# Side-chain swaps in an antibody Fv against a DUF3892 protein

The target was a DUF3892 domain-containing protein from Nannocystaceae: MPTSTLIVTRIKRNSNSSISHLSGGSGSTAWEHSSLDAKRFIERGTHHYRVRTANGPCVEVVNLTNGGWYLRSQPDSSKDNNLEDLPEY

The starting antibody Fv, with its heavy chain (HC) and light chain (LC) each numbered sequentially, was: VH: EVQLVESGGGLVQPGGSLRLSCAASGFTVSDYHIHWVRQAPGKGLEWVGWILSSNGRTNYADSVKGRFTISADTSKNTAYLQMNSLRAEDTAVYYCAREPFSFSGVVSGIFFIDYWGQGTLVTVSS VL: DIQMTQSPSSLSASVGDRVTITCRASQDIYDDLAWYQQKPGKAPKLLIYSASNLASGVPSRFSGSGSGTDFTLTISSLQPEDFATYYCQQDFSNPLTFGQGTKVEIK

Modelled complex:
Amino acid sequence: MPTSTLIVTRIKRNSNSSISHLSGGSGSTAWEHSSLDAKRFIERGTHHYRVRTANGPCVEVVNLTNGGWYLRSQPDSSKDNNLEDLPEY
Amino acid sequence: EVQLVESGGGLVQPGGSLRLSCAASGFTVSDYHIHWVRQAPGKGLEWVGWILSSNGRTNYADSVKGRFTISADTSKNTAYLQMNSLRAEDTAVYYCAREPFSFSGVVSGIFFIDYWGQGTLVTVSS
Amino acid sequence: DIQMTQSPSSLSASVGDRVTITCRASQDIYDDLAWYQQKPGKAPKLLIYSASNLASGVPSRFSGSGSGTDFTLTISSLQPEDFATYYCQQDFSNPLTFGQGTKVEIK
């Protein structure tokens, strides 16, 4: 029952193409978090999200000066491990 | 019964140090964020910082960064606030408080401070 | 940092009055807002979480509304035990920030 590191294998998007949900796992380990909850959990320090594999890049929150925010893979991730390129559901 | 009890407040000179304790009962400190919040006499509430003792992560207000350190001893179910380089503007009642968090893939519950201690007064004066 | 601005700073009202306190965030905080009650010499007590959810044991005369930047705490019929200072607080981003407080006095 891992709650400190979650491996993200799929994303869901809003109608405006922004990421709305992250998900991963299978069967009894399946999980889904909204991007807003992921932001909250990352900034509270309770959760880590890694792209595709346990050694993948971390998901981070980017806060904008206008109060907006978005999730991204850390800057040095490979193209294959970019959050935006995960399979959609 | 959930309780948080602060102790260690007192009179201290500017530039001095003081360590506050937050003894928790009725819950396990490592399952929660423990916050410190202060209130200068006659003033409003000011957030100081939090610790998540399960992984040791902390966060601090800019006004106290570099001077204050939050820690926990899970064997004693107690959090601490180490205050160094104290200034007159640090004079306040210091509260500790807890915040639940969701630990699983099921997201539900309250993610806000839900219980507070009684507070301990710190006075920084010459 | 997200600034939280409460209005009014203080008010006087009679028992039975409907009391409304507002809170405005300097940016969108979704529903990540709590309301606390603090009586003199006591610690704050959680009243409302996630903008509109009543905390356990809080009388139903208290309610919260709003989302985004504008939030309201309402006491539908003020009681003598409601003399207190009320604070809003955002939990959207570090650092956590409180409004300056609204002192409610009975006339």

Every structure and every shift in binding described here came from computation, not measurement.

## Design 1: HC Leu52

After the swap of HC leucine 52 to glycine, the binder was predicted to bind far more loosely. In CDR-H2, the leucine had rested against target Thr46, a loop residue, and without it the complex could not be placed reliably. Glycine leaves a gap and frees the backbone, so the leucine's fit probably mattered. The starting design remained the running best.

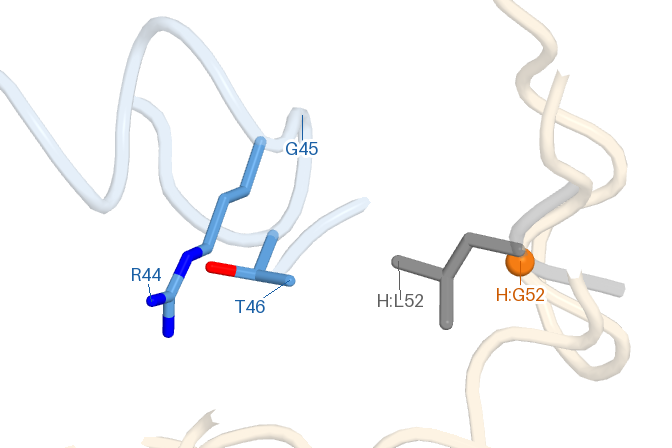
HC leucine 52 to glycine, with the old side chain in gray, the new residue in orange, and target Arg44, Gly45 and Thr46 in blue. Throughout, dashed lines are the polar contacts of just the one model drawn; the text follows the consensus of the predictions, so the two can differ.

## Design 2: LC Tyr30

Introduced into the running best, LC tyrosine 30 to valine produced a large loss in predicted binding. This CDR-L1 tyrosine had lain against target Leu36 and hydrogen-bonded to target Trp69. The variant gave no trustworthy structure, but valine is short and has no hydroxyl, so it presumably could not span the two. The tyrosine stayed.

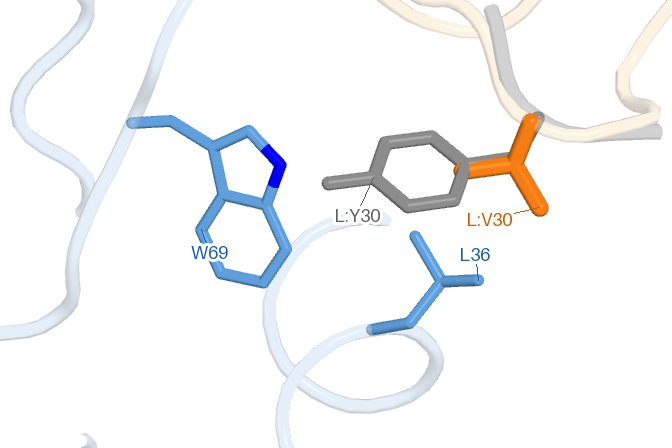
LC tyrosine 30 to valine, beside target Leu36 and Trp69.

## Design 3: HC Leu52

Introducing HC leucine 52 to aspartate sharply lowered the binder's computed affinity. Where leucine had met target Thr46, there was again no dependable arrangement to inspect. Aspartate is close to leucine in size, but burying its charge is costly, which suggests that filling the space was not enough. The swap was dropped.

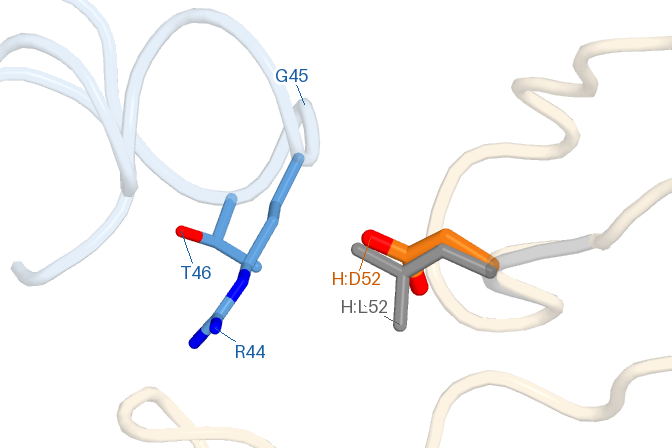
HC leucine 52 to aspartate, laid onto the earlier design's pose, with target Arg44, Gly45 and Thr46.

## Design 4: LC Asp32

For LC aspartate 32 to tyrosine, the prediction was improved binding. The CDR-L1 aspartate had formed a salt bridge with target Arg40, whereas the ring lay against both Leu36 and Arg40, a turn apart on the target helix.

The whole binder also shifted. HC Phe103 reached target Phe41 as HC Val107 left it, while HC Phe111 and the backbone of HC Gly109 engaged target Arg40. Salt bridges from LC Asp31 to target Arg40 and from LC Asp91 to target Arg44 were lost. Broader packing along the helix apparently outweighed those charge pairs, and this design became the running best.

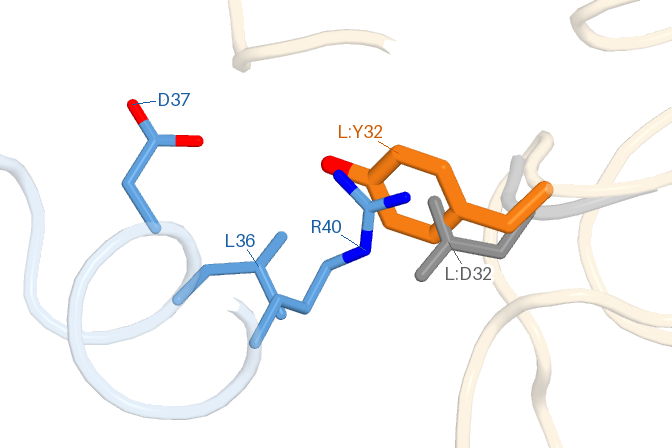
LC aspartate 32 to tyrosine, with target Leu36, Asp37 and Arg40.

## Design 5: HC Ser108

Once HC serine 108 was changed to lysine, the binder was expected to grip the target more tightly than the running best did. The CDR-H3 serine had hydrogen-bonded to target Asp37, which the lysine only grazed, while the bond from LC Tyr30 to target Trp69 reappeared. Longer-range attraction to the aspartate may have helped, although no salt bridge formed. The lysine was carried forward.

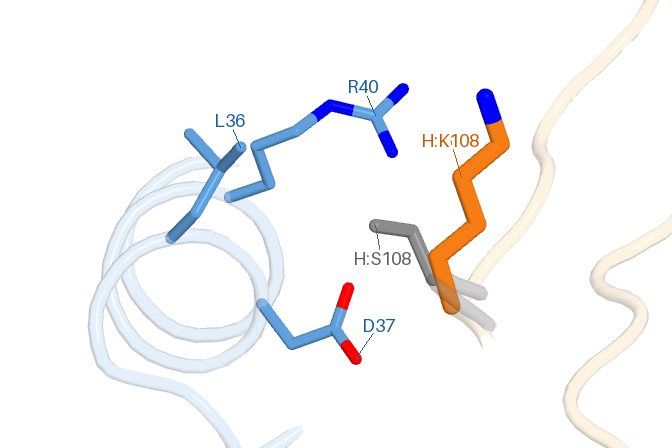
HC serine 108 to lysine, near target Leu36, Asp37 and Arg40.

## Design 6: HC Ser54

The HC serine 54 to aspartate variant was predicted to bind about as strongly as the running best. Serine, in CDR-H2, had only brushed target Thr3, whereas aspartate sat against it and made a hydrogen bond. Near the end of the target chain, such a bond may merely replace one to water. The swap was not kept.

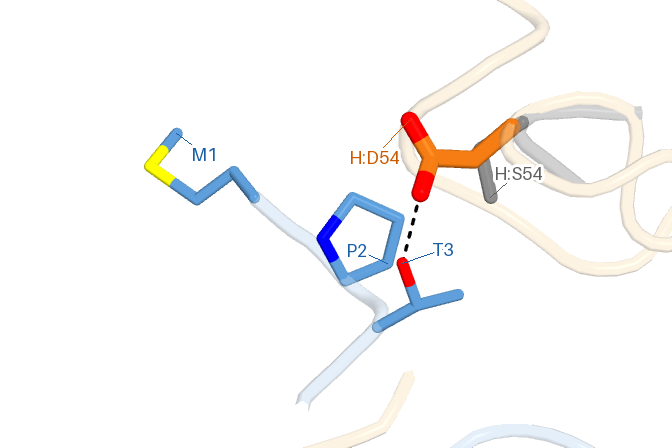
HC serine 54 to aspartate, beside target Met1, Pro2 and Thr3.

## Design 7: HC Arg57 and HC Glu99

After HC arginine 57 to tyrosine and HC glutamate 99 to tyrosine, the modelled binding was far looser. The CDR-H2 arginine had hydrogen-bonded to target His48, and the CDR-H3 glutamate had formed a salt bridge with target Arg44. No reliable complex emerged. Removing that bridge is a plausible cause, but neither swap was tested alone, and both were discarded.

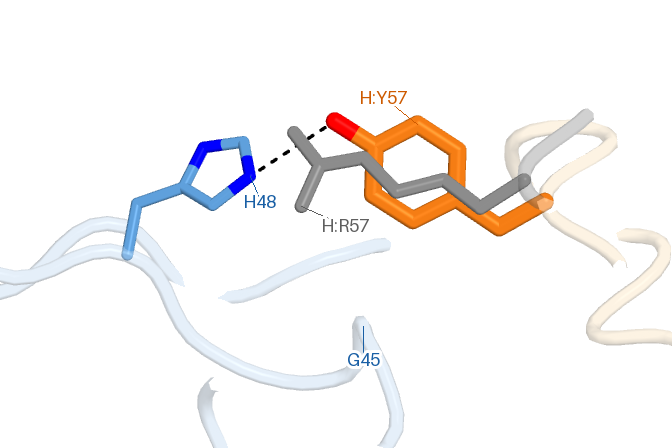
HC arginine 57 to tyrosine, with target Gly45 and His48.

## Design 8: LC Phe92

Placed in the running best, LC phenylalanine 92 to aspartate produced a loss in computed binding. The CDR-L3 ring had covered target Leu36 and Lys39. Aspartate made a salt bridge with that lysine, and LC Ser93 added a hydrogen bond to it, but LC Gln27 left target Gly67. The polar contacts seemingly did not repay the lost nonpolar packing, so phenylalanine stayed.

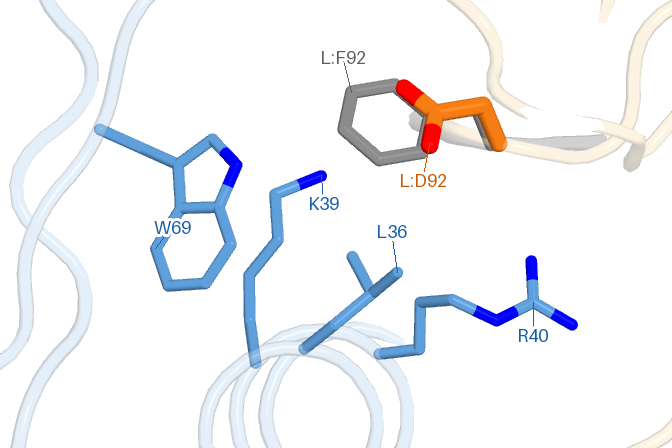
LC phenylalanine 92 to aspartate, among target Leu36, Lys39, Arg40 and Trp69.

## Design 9: HC Leu52 and HC Val107

Introducing HC leucine 52 to isoleucine with HC valine 107 to isoleucine greatly lowered predicted affinity. HC Ile52 only skimmed target Arg44, Gly45 and Thr46, and HC His33, Asn55 and Arg57 lost their hydrogen bonds to that stretch of the target. In CDR-H3, HC position 107 hardly reached target Asp37 either way. Isoleucine's branch next to the backbone may have unsettled CDR-H2, though the second swap cannot be cleared. Neither was kept.

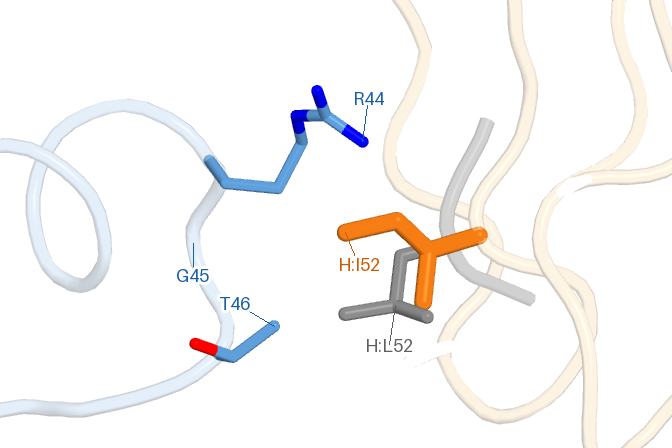
HC leucine 52 to isoleucine, beside target Arg44, Gly45 and Thr46.

## Design 10: HC Phe101

The calculation for HC phenylalanine 101 to isoleucine indicated impaired binding. This CDR-H3 ring had contacted target Phe41 and His47, whereas isoleucine settled on target Thr46. LC Asp91 gained a backbone hydrogen bond to target Arg44, and LC Tyr30 lost its bond to target Trp69. A smaller aliphatic group probably lacked the ring's reach and flat face, and the running best stood.

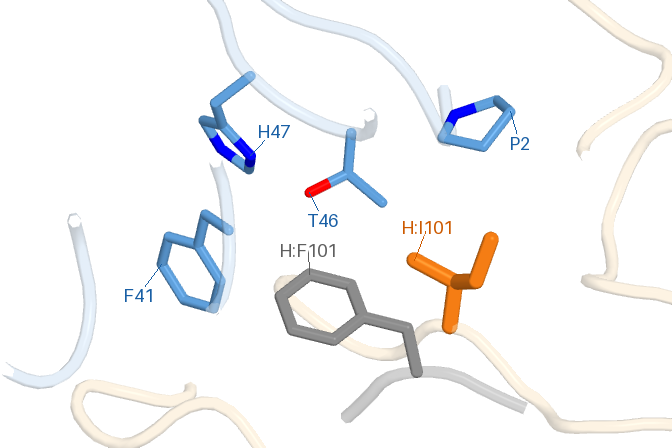
HC phenylalanine 101 to isoleucine, with target Pro2, Phe41, Thr46 and His47.

## Design 11: HC Pro100 and HC Gly105

Once HC proline 100 to lysine and HC glycine 105 to proline were made, the binder was predicted to hold the target more tightly than the running best did. The glycine had grazed target Glu32, while HC Pro100 and both new residues made no lasting contact, so direct contacts do not explain the gain. Moving a proline within CDR-H3 may have favored the loop's bound shape. Both swaps went forward, their separate contributions unknown.

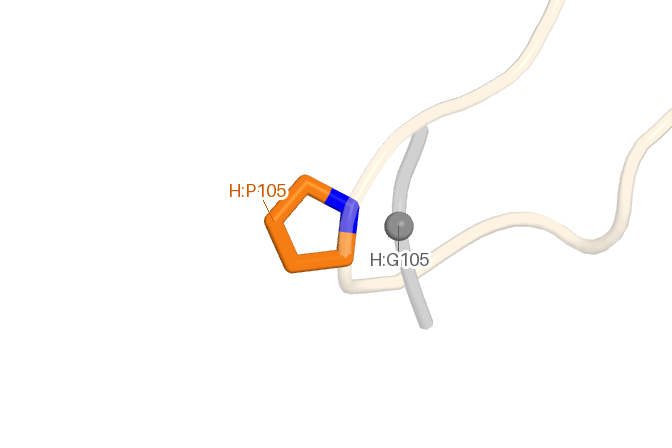
HC glycine 105 to proline, with no target residue near enough to draw.

## Design 12: HC Ser30 and HC Phe111

The variant with HC serine 30 to tyrosine and HC phenylalanine 111 to glutamate was expected to bind far less strongly. The CDR-H1 serine had shared a backbone hydrogen bond with target Met1, and the CDR-H3 ring had nestled among target Arg40, Phe41, Arg44 and Thr46. The new complex was too uncertain to read. Putting a charge in the ring's place seems the likelier cause, but the swaps were tested, and dropped, together.

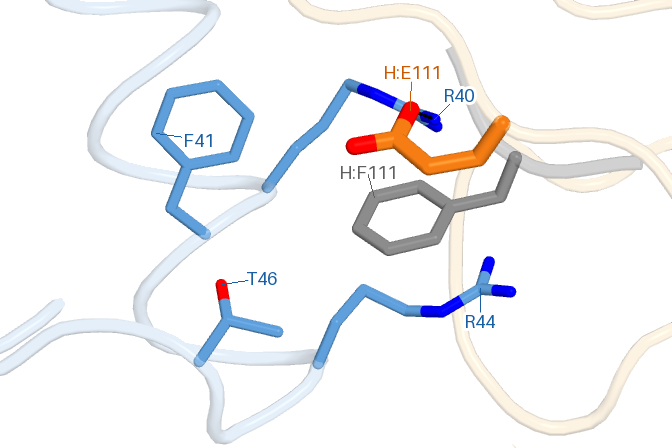
HC phenylalanine 111 to glutamate, among target Arg40, Phe41, Arg44 and Thr46.

## Design 13: HC Ser30 and LC Leu96

After HC serine 30 to glutamine and LC leucine 96 to glutamine, the binder was predicted to bind much as before. The serine's backbone bond to target Met1 and the CDR-L3 leucine's packing against target Arg44 both faded to glancing contacts. LC Asp91 gained a salt bridge with that arginine, which may have compensated. The running best was unchanged.

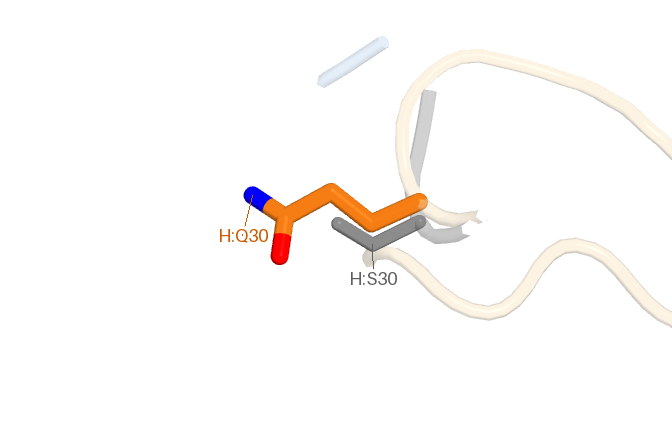
HC serine 30 to glutamine, with no target residue close enough to show.

## Design 14: HC Gly109

Introduced into the running best, HC glycine 109 to aspartate produced a loss in modelled binding. This CDR-H3 glycine had hydrogen-bonded through its backbone to target Asp37 and Arg40. Aspartate gained a salt bridge to the arginine and some packing, but brought its charge close to target Asp37. Although other contacts formed, HC Phe111 and LC Asp91 lost interactions with target Arg40, and HC Phe101 left target His47. Repulsion and crowding probably outweighed the gains, and glycine stayed.

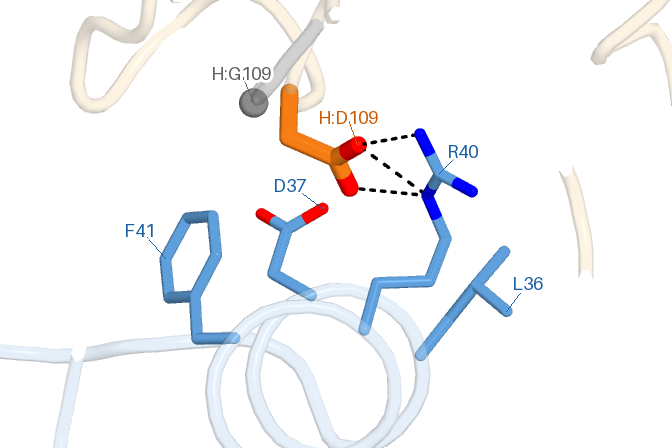
HC glycine 109 to aspartate, with target Leu36, Asp37, Arg40 and Phe41.

## Design 15: HC Ile110

Introducing HC isoleucine 110 to methionine left the computed affinity about where it was. Both side chains only brushed target Arg40, so this CDR-H3 position seemed to offer little to gain from exchanging one hydrophobic group for another. Isoleucine was retained.

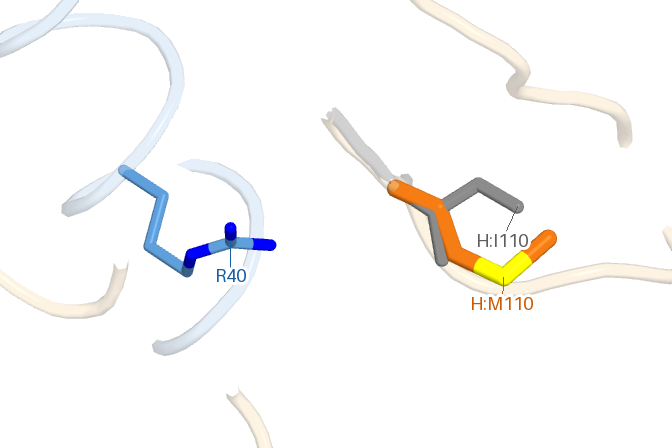
HC isoleucine 110 to methionine, near target Arg40.

## Design 16: LC Phe92 and LC Leu96

For LC phenylalanine 92 to isoleucine with LC leucine 96 to threonine, the prediction was impaired binding. Isoleucine kept the contact with target Leu36 but not with Lys39, and threonine lost the leucine's hold on target Arg44. HC His33 moved against that arginine, but hydrogen bonds from LC Tyr30 to target Trp69 and from LC Asn94 to target Glu43 disappeared. The smaller pair probably left CDR-L3 less snug, and neither was kept.

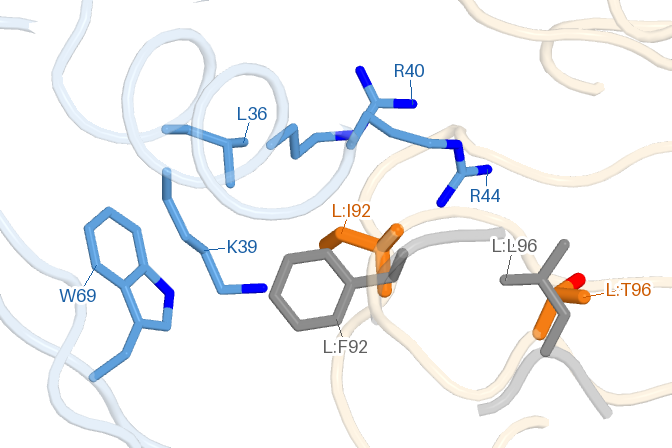
LC phenylalanine 92 to isoleucine and LC leucine 96 to threonine, with target Leu36, Lys39, Arg40, Arg44 and Trp69.

## Design 17: HC Arg57

Once HC arginine 57 was changed to lysine, the binder was expected to grip about as tightly as the running best. Arginine had leaned on target Gly45, and lysine did likewise while also reaching target His48. Either long, basic side chain apparently served here, and the arginine remained.

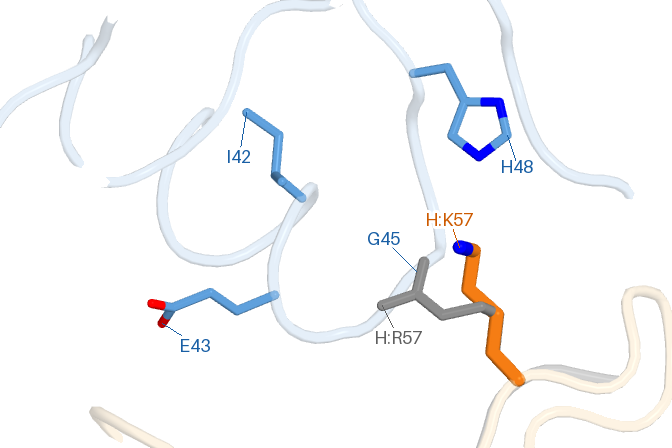
HC arginine 57 to lysine, beside target Ile42, Glu43, Gly45 and His48.

## Design 18: HC Phe101

The HC phenylalanine 101 to valine variant was predicted to bind less strongly. The ring had spanned target Met1, Phe41 and His47, but valine reached only the methionine, and HC Phe103 came away from target His33. As with isoleucine, a short branched side chain seemed unable to stand in for the ring. The swap was set aside.

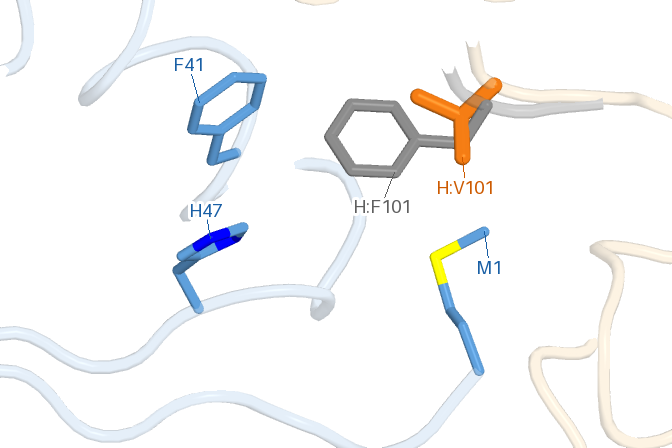
HC phenylalanine 101 to valine, with target Met1, Phe41 and His47.

## What the target wants from a binder

The best design overall carried LC aspartate 32 to tyrosine, HC serine 108 to lysine, HC proline 100 to lysine and HC glycine 105 to proline. It was predicted to bind far better than the start, with a confidently modelled interface.

Its sequence was: VH: EVQLVESGGGLVQPGGSLRLSCAASGFTVSDYHIHWVRQAPGKGLEWVGWILSSNGRTNYADSVKGRFTISADTSKNTAYLQMNSLRAEDTAVYYCAREKFSFSPVVKGIFFIDYWGQGTLVTVSS VL: DIQMTQSPSSLSASVGDRVTITCRASQDIYDYLAWYQQKPGKAPKLLIYSASNLASGVPSRFSGSGSGTDFTLTISSLQPEDFATYYCQQDFSNPLTFGQGTKVEIK

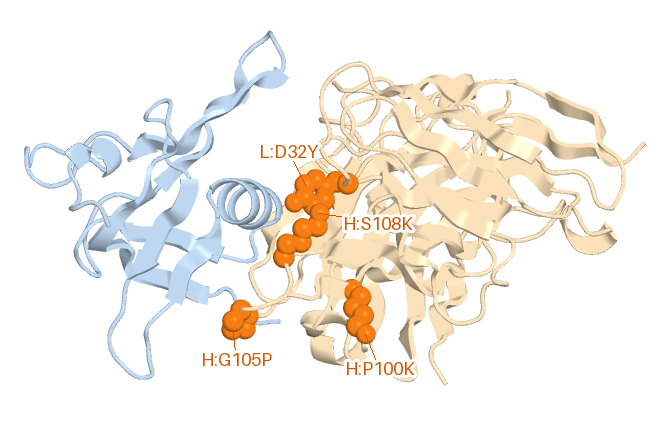
The whole final complex, with the target in pale blue, the binder in pale orange and the side chains that differ from the start as orange spheres.

The predictions favored aromatic side chains along the target helix from Leu36 to Arg44. LC Tyr30, Tyr32 and Phe92 gathered around target Leu36, and HC Phe101, Phe103 and Phe111 around target Phe41. Acidic partners complemented this packing, with HC Glu99 at target Arg44 and LC Asp91 at target Arg40. At the adjoining target loop, the favored arrangement was leucine at HC 52 against target Thr46, with HC His33 and Asn55 bonding to the nearby target backbone. Within CDR-H3, the predictions preferred lysine at HC 108 and glycine at HC 109 near target Asp37, along with the paired HC Lys100 and Pro105, which made no steady contact.

They argued against shrinking the interface rings, replacing HC Leu52, or placing a negative charge beside target Asp37. An added hydrogen bond or salt bridge did not ensure better predicted binding, and at both LC 32 and LC 92, a ring lying on the helix was favored over an aspartate making a salt bridge.